Designing a minibinder against a bacterial DUF1638 protein

The target was a bacterial protein containing a DUF1638 domain, and the binder was a helical miniprotein of 84 residues.

Target sequence: MEEKAVLVVCESIAPEIEKLAPEHLDVRVLEFGLHNHPDKLNERLRGCLAEIEEDGSYEVALLGYGLCSEGIVGLKPQRVKLVIPRTDDCIALFLGSRERYLEESRREPGTFYLTKGWIEHGETPLAVYNREVPWVKKYPPEKAHWLAREVMRNYRRVALIDTGAYDLTAYEEYARKTAETFNMKYEVIPGSLNLLEKLLAGHWDGNFLVIEPGQEVKREMFY

Starting binder: MKEEIKEMLLSIVEDDEEFYENYESILDMILDDDDIKFESPEEQINDLLHVFKLRFSISNKSDEEFNELLRELKDEVEKMRRRR

Backbone model:
């Protein structure tokens, strides 16, 4: 890519970015969990975009985010081109396309997806079950077990996504233990780095939104 | 059951059929279970909302709307704790 770019991503995809990002690409990582708080995600992204444009050295801002419950709607660059994958959330980024995500969801709607980033930084059901999340520690073990099982009640499969970015071995054991603990089916499903590779390489086909300076991101652009 | 708390939580749930089937057990565990020692009504409400986010699809609210809901929930939980 000839244009000077900066990438803004969620901590959940940091392992994949570490594999793919060229050494000189500036990367800004936002904390895990913002996708559960769309207004906070929007505020943080607006702040990042403002800082990027104030710096003045970048021509392009790349987002490793999809629509994310509309957390990205309303962003409006003033000086940079803003590039966004046309996906609903980060699961599609790990799977390589929105179509692949919809196919997996239709095949098993009750899927709890896992990746390295989610296992290491997320509040997983197994972490709740084992009282490893700070707010759960006040609960007796049997209450924590009940709570974790209630959260997982409508799930039928734990799917570990193999994006190819890292050695999966340590995370397979965690994912299998999750499935065993909650009496669910365990699968490793193939992921893909393809969307992320295209994003970083500047190969922005119809799977991306390219927002020119002065244009505002709108929900309708993702459909 | 605490109907006012139920109605407030229902206002943020995107799929209310699932809410009606299972909300009472979650409310009872967090609001009525004295095996769990909460240091404040605010902590109790934060746990309740956290569990709801994990268990139910909830609608997005502006920060202002969400803060108002938190204040109303805190008031109701304080009323319940005084009755004990």
């Amino acid at each position: 890519m000839e244009e000077k770019a900066v990438l803004v991503v969620c901590e959940s995809i940091a392992p994949e970015i570490e594999k793919l990002a060229p050494e000189h690409l500036d990367v800004r990582v936002l904390e895990f969990g913002l996708h559960n708080h769309p207004d906070k995600l929007n505020e943080r992204l607006r702040g990042c975009l403002a800082e990027i444009e104030e710096d003045g050295s970048y021509e392009v801002a790349l987002l490793g985010y999809g629509l994310c419950s509309e957390g990205i709607v309303g962003l409006k660059p003033q000086r940079v081109k803003l590039v966004i994958p046309r996906t609903d959330d980060c699961i599609a980024l790990f799977l390589g396309s929105r179509e692949r995500y919809l196919e997996e969801s239709r095949r098993e709607p009750g899927t709890f997806y896992l990746t390295k980033g989610w296992i290491e930084h997320g509040e997983t059901p197994l972490a709740v079950y084992n009282r490893e999340v700070p707010w759960v520690k006040k609960y007796p073990p049997e209450k924590a077990h009940w709570l974790a099982r209630e959260v997982m009640r409508n799930y039928r499969r734990v799917a570990l996504i193999d994006t190819g970015a890292y050695d999966l071995t340590a995370y397979e054991e965690y994912a299998r233990k999750t499935a065993e603990t909650f009496n669910m089916k365990y699968e490793v499903i193939p992921g893909s780095l393809n969307l992320l590779e295209k994003l970083l390489a500047g190969h922005w086909d119809g799977n991306f939104l390219v927002i020119e300076p002065g244009q505002e991101v709108k929900r309708e652009m993702f459909y | 059951m605490k109907e006012e708390i139920k109605e407030m939580l229902l206002s943020i749930v995107e799929d209310d059929e699932e809410f009606y089937e299972n909300y009472e057990s979650i409310l009872d565990m967090i609001l009525d279970d004295d095996d769990i020692k909460f240091e404040s009504p605010e902590e109790q409400i934060n746990d309740l909302l956290h569990v709801f986010k994990l268990r139910f699809s909830i609608s997005n609210k502006s920060d202002e709307e969400f803060n108002e809901l938190l204040r109303e929930l805190k008031d109701e939980v304080e009323k319940m704790r005084r009755r004990r």

The starting site centred on a target helix carrying K143, W146, L147, E150 and V151, with W135, K138 and Y139 on one side and R153 and N154 on the other. The binder met this mixture of greasy and charged side chains with its second and third helices and the loop between them. All structures and binding outcomes here came from computation, not experiment. Each trial was compared with the parent, the best design up to that point.

1. With D47E+K53Q, the predicted affinity for the target fell. In the parent, binder D47 lay against target W135, formed a salt bridge with K138 and hydrogen-bonded to Y139, while binder K53 had no stable contact. The variant could not be placed reliably on the target. Glutamate keeps the charge but is one carbon longer, so the reach of the acid may have mattered.

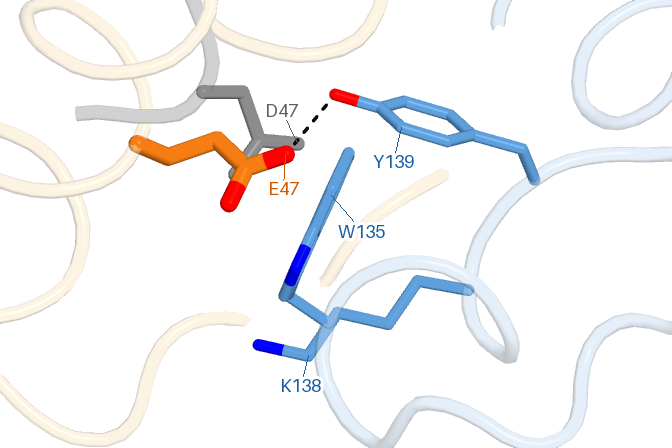
D47E near target W135, K138 and Y139, with the old side chain gray, the new one orange and target residues blue. Only one of the repeated predictions is pictured each time, with dashes for its possible hydrogen bonds; some don't hold up in repeat predictions, and the text doesn't count them.

2. With D47N+R55S, modelled binding came out far weaker than for the parent, and no dependable complex emerged. Both changes on helix 3 removed a charge used in a salt bridge: binder D47 had paired with target K138, and binder R55 with target E150. Either loss could have contributed.

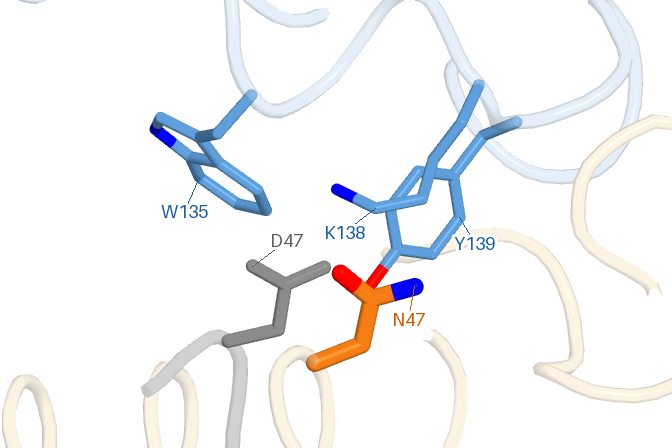
D47N beside target W135, K138 and Y139.

3. The N22E+D47I variant had far weaker predicted binding than the parent. Binder N22, on helix 2, had hydrogen-bonded to target R153. The variant's placement was uncertain, but isoleucine at 47 could offer neither a charge to target K138 nor a side-chain hydrogen bond to Y139.

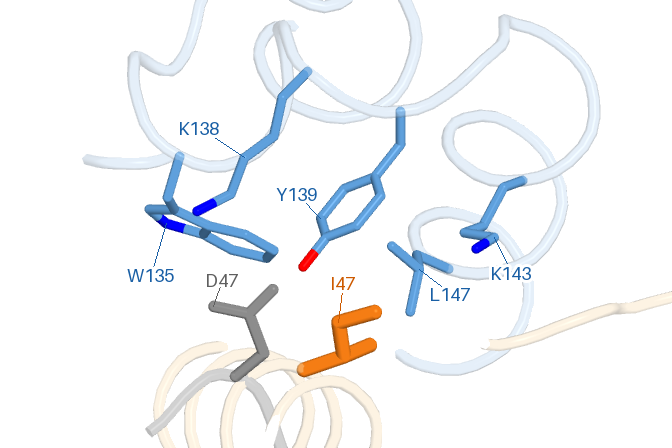
D47I among target W135, K138, Y139, K143 and L147.

4. What F19Y+R55K+E68K did to predicted binding was strengthen it. Binder Y19 rested against target N154, where phenylalanine had made no lasting contact. Binder K55 gave up arginine's salt bridge with target E150 but kept the hydrogen bond to its backbone, added others to N154 and the V151 backbone, and no longer crowded the positive R153. Binder N22 also gained hydrogen bonds to target E150, while position 68 stayed off the interface. Less repulsion and better hydrogen bonding plausibly helped, though no single substitution could be credited. This variant became the parent.

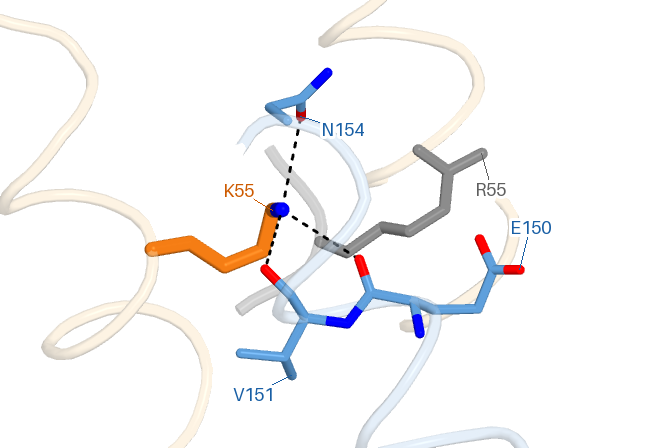
R55K with target E150, V151 and N154.

5. With D47V+E64Q, the computed affinity dropped sharply, and the binder found no reliable position. Valine could not reproduce the polar bonds from binder D47 to target K138 and Y139. Glutamine also removed the charge that had paired binder E64, in the loop after helix 3, with target R219.

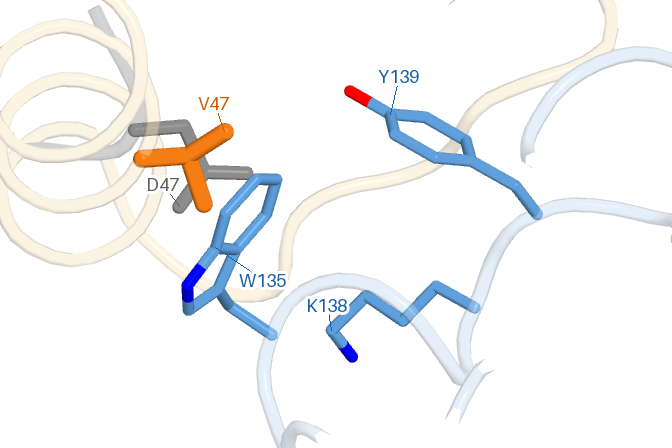
D47V next to target W135, K138 and Y139.

6. With S25D+I36V, predicted binding came out weaker than for the parent. On helix 2, binder S25 had leaned on target W146, whereas aspartate formed a salt bridge with K143. In the following loop, binder V36 still touched target K138 and Y139, with one carbon fewer than isoleucine. The new charge pair apparently did not make up for reduced packing.

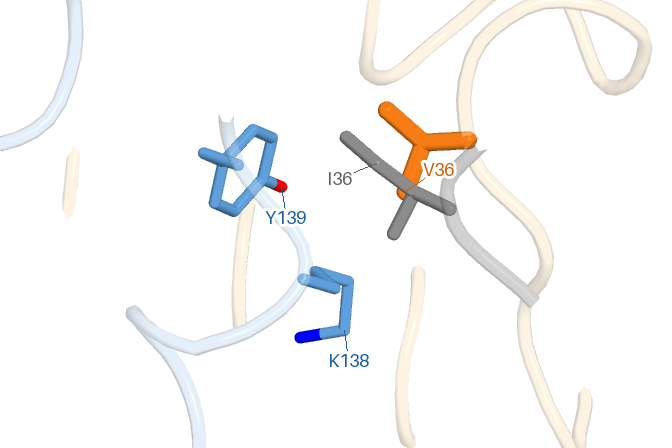
I36V alongside target K138 and Y139.

7. For Y19Q+D47Y+N67R, modelled binding was much weaker than the parent's, with no trustworthy arrangement of the two chains. Binder Y19 had touched target N154, and binder N67, on helix 4, had touched target E70. At 47, a bulky neutral ring replaced the compact acid, again removing the charge that faced target K138.

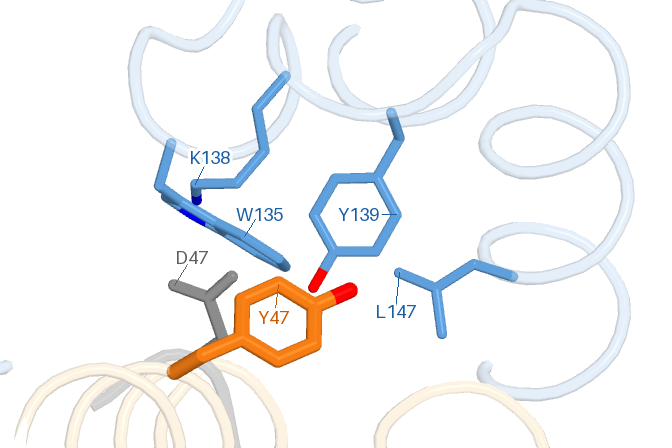
D47Y among target W135, K138, Y139 and L147.

8. Y19L+S25I weakened predicted binding. Binder L19 only grazed target N154, where tyrosine had made fuller contact. Binder I25 met target W146 as serine had, and binder I26 now joined it, but binder E64 came close to the like-charged target E70. Extra hydrophobic surface beside W146 seemed insufficient to offset the other changes.

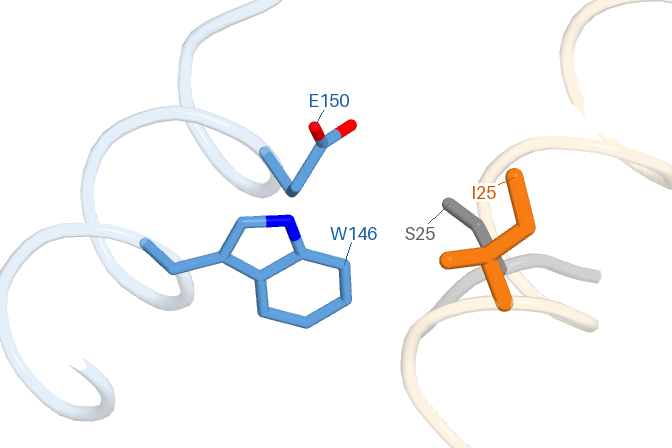
S25I with target W146 and E150.

9. With N22D+E64R, the predicted affinity declined. Binder D22 gained a salt bridge with target R153 and a hydrogen bond to N154, but lost asparagine's hydrogen bonds to E150 and brought a negative charge near it. Binder R64 made a similar trade, pairing with target E70 while facing the positive R219. Where the target held opposite charges close together, attracting one risked repelling the other.

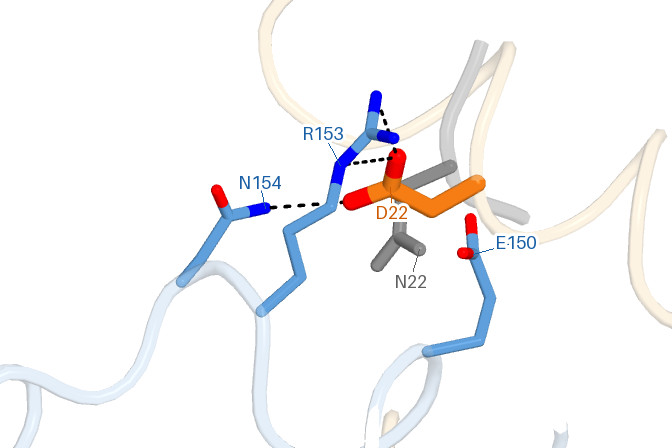
N22D near target E150, R153 and N154.

10. With N22P+I26R+F38L, computed binding came out far below the parent's, and the complex was too uncertain to read. Proline could not supply binder N22's hydrogen bonds to target E150 and may have disturbed helix 2. Arginine put a charge where binder I26 had nestled against target L147, E150 and V151, and leucine removed the binder ring that had lain on target K138.

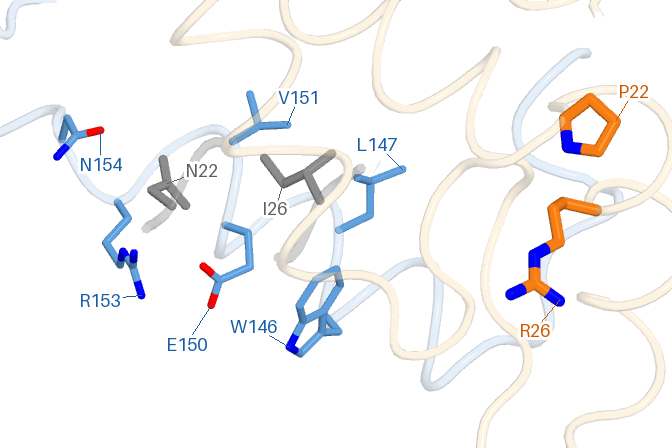
I26R and N22P along target W146, L147, E150, V151, R153 and N154.

11. The K37E+F38I+E64R variant was predicted to bind far more weakly than the parent, and it sat differently on the target. Binder K37 had brushed target K138 and binder F38 had lain against it, but neither replacement kept a steady contact. Binder R64 faced the like charge of target R219, this time without a compensating salt bridge.

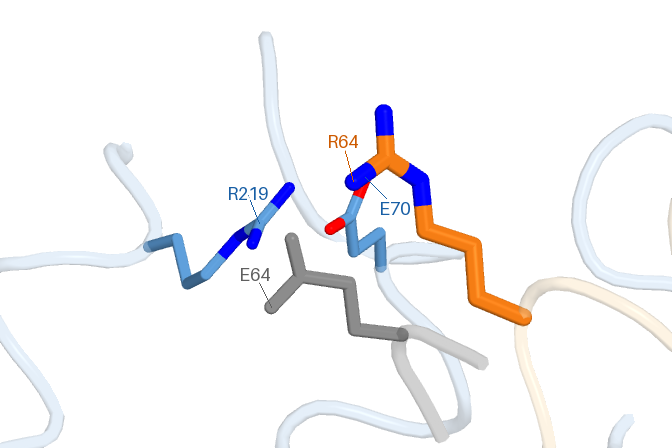
E64R with target E70 and R219.

12. What K37S+R71E did to modelled binding was weaken it greatly. Binder position 37 skimmed target K138 both before and after, and binder position 71 lost only a faint contact with target E70. These local changes did not explain the result. However, the binder moved, losing hydrogen bonds from its N22 to target E150 and from its K55 to the target V151 backbone.

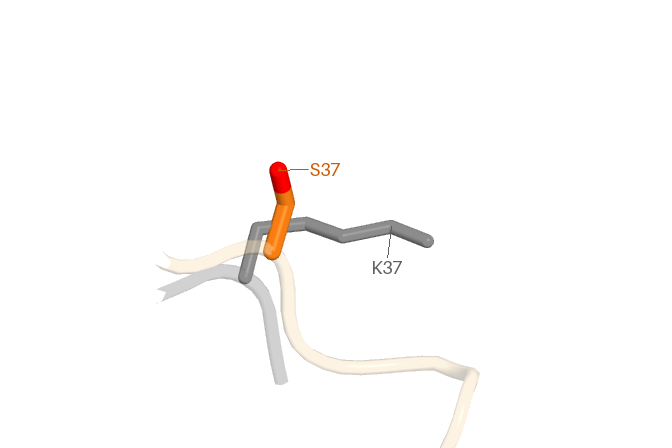
K37S, with no target residue near enough to be drawn.

13. With N22L+E43L+V51E, the predicted affinity fell steeply, and no credible complex was obtained. The leucines removed the groups through which binder N22 bonded to target E150 and binder E43 paired with target K138. Glutamate put a charge where binder V51 had met the hydrophobic target L147. Each change plausibly mismatched its surroundings.

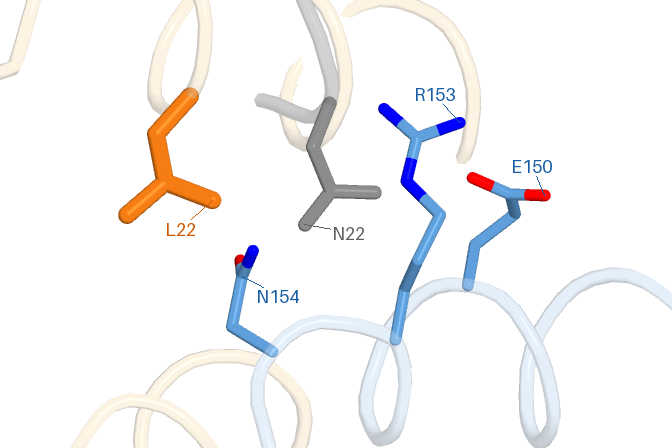
N22L beside target E150, R153 and N154.

14. With S59D+E64P, predicted binding came out far stronger than for the parent. At the end of helix 3, binder D59 hydrogen-bonded to target Y155, where serine had had no regular partner. Binder P64 gave up the salt bridge with target R219 and settled against P38. The binder shifted: its S25 left target W146 to hydrogen-bond with E150, and its L54 reached target E123. Proline may have stiffened the loop in a useful shape, but the two substitutions were not separated. Both were carried forward in the new parent.

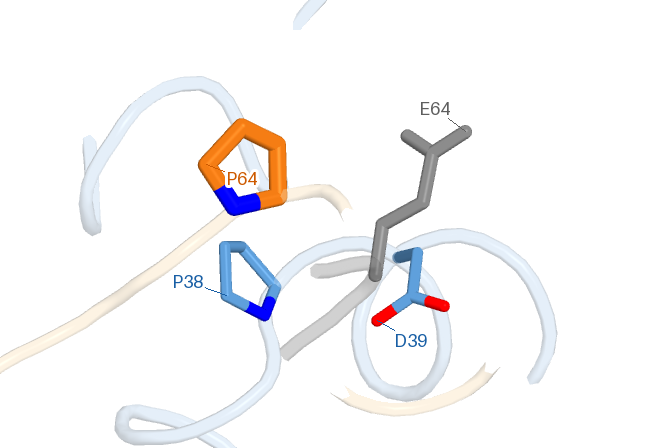
E64P next to target P38 and D39.

15. For D47Q+H50M, computed binding was far weaker than that of the parent. Binder M50 lay against target W135 as histidine had. Binder Q47 kept the hydrogen bond to target Y139 but lost the salt bridge with K138, and binder F38 and E43 also stopped packing against that lysine. This suggested that a hydrogen bond alone could not replace the aspartate.

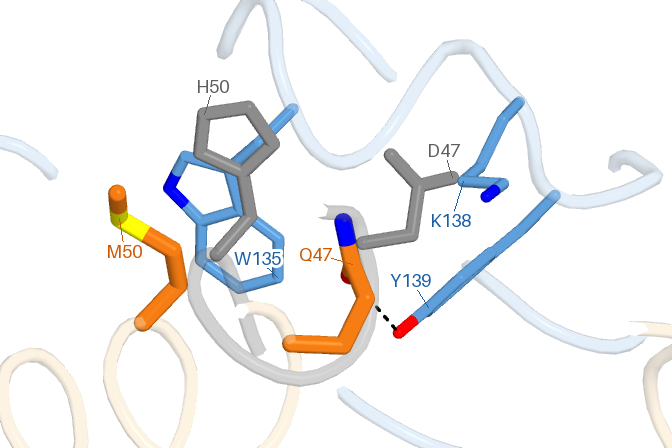
D47Q and H50M with target W135, K138 and Y139.

16. F56Y+I58Q greatly weakened predicted binding. Binder F56 had touched target N36, a contact tyrosine did not maintain. Binder I58 had fitted among target F112, P125, V151 and Y155, with its backbone hydrogen-bonded to Y155. Glutamine kept only F112 and turned to Y113, bonding to its backbone. A polar amide probably suited this hydrophobic pocket poorly.

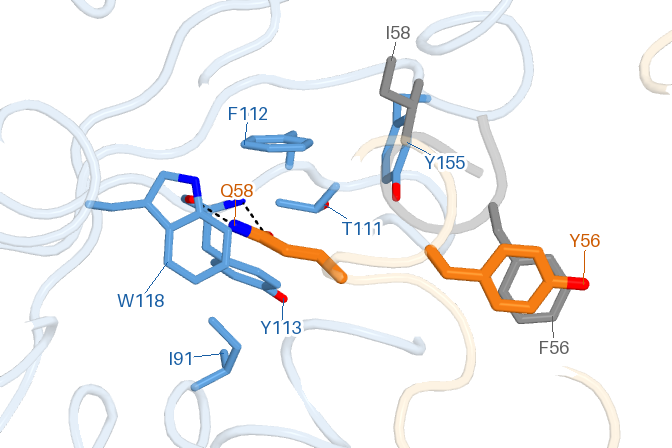
I58Q and F56Y near target F112, Y113, W118 and Y155.

17. With K37E+S57G+I58Q, the modelled affinity fell a long way, and the binder shifted. Binder position 37 still only brushed target K138, while glycine lost binder S57's light contacts with target F32, N36 and W118 and may have loosened helix 3. Binder Q58 lay against target F112, Y113 and W118, again abandoning P125, V151 and Y155. The recurrence supported a preference for isoleucine, although I58Q was never tested alone.

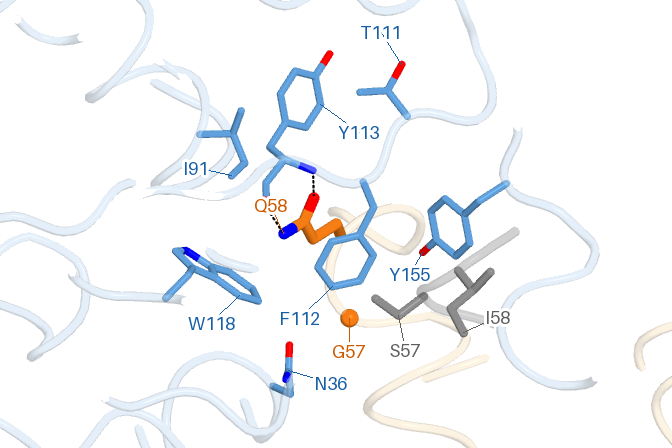
I58Q and S57G near target N36, F112, Y113, W118 and Y155.

18. With E43F+F56L, predicted binding came out much weaker than for the parent, and the binder's position was unresolved. Phenylalanine could not form binder E43's salt bridge with target K138, and leucine replaced the binder ring that had met target N36. Either change could have been responsible.

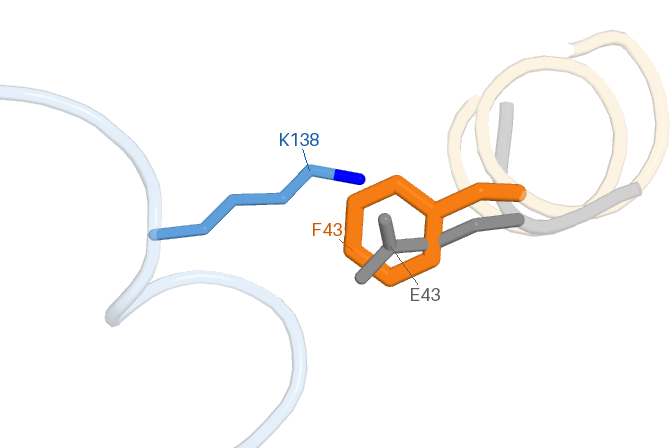
E43F beside target K138.

The best design overall came from trial 14 and carried F19Y+R55K+S59D+E64P+E68K. Its interface was modelled with confidence, and its predicted binding was far stronger than that of the starting binder.

Final binder: MKEEIKEMLLSIVEDDEEYYENYESILDMILDDDDIKFESPEEQINDLLHVFKLKFSIDNKSDPEFNKLLRELKDEVEKMRRRR

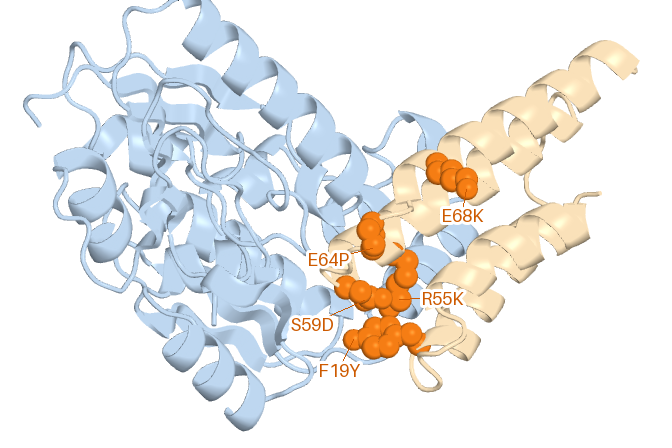
The final complex, with the target pale blue, the binder pale orange and side chains that differ from the start as orange spheres.

The predictions favored a hydrophobic centre bordered by well-placed polar groups, although substitutions always came in combination, so preferences at single positions remained inferences. Binder I26, M29, V51 and L54 covered the surface formed by target W135, W146, L147 and V151, and binder I58 filled the pocket by target F112 and Y155. Around target K138 and Y139, the favored binder residues were aspartate at 47, glutamate at 43 and phenylalanine at 38. Near target E150 and V151, they were a neutral asparagine at 22 and lysine at 55. Binder D59 and P64 accompanied the best fit, in which binder residues 60 to 67 lay along target H35 to P38, K40 and nearby residues.

The models argued against replacing binder D47, since every variant that did so lost predicted affinity, even with glutamate. They also disfavored polar or charged side chains at binder positions 26, 51 and 58, hydrophobic ones at 22 and 43, and new salt bridges that brought a like charge close by.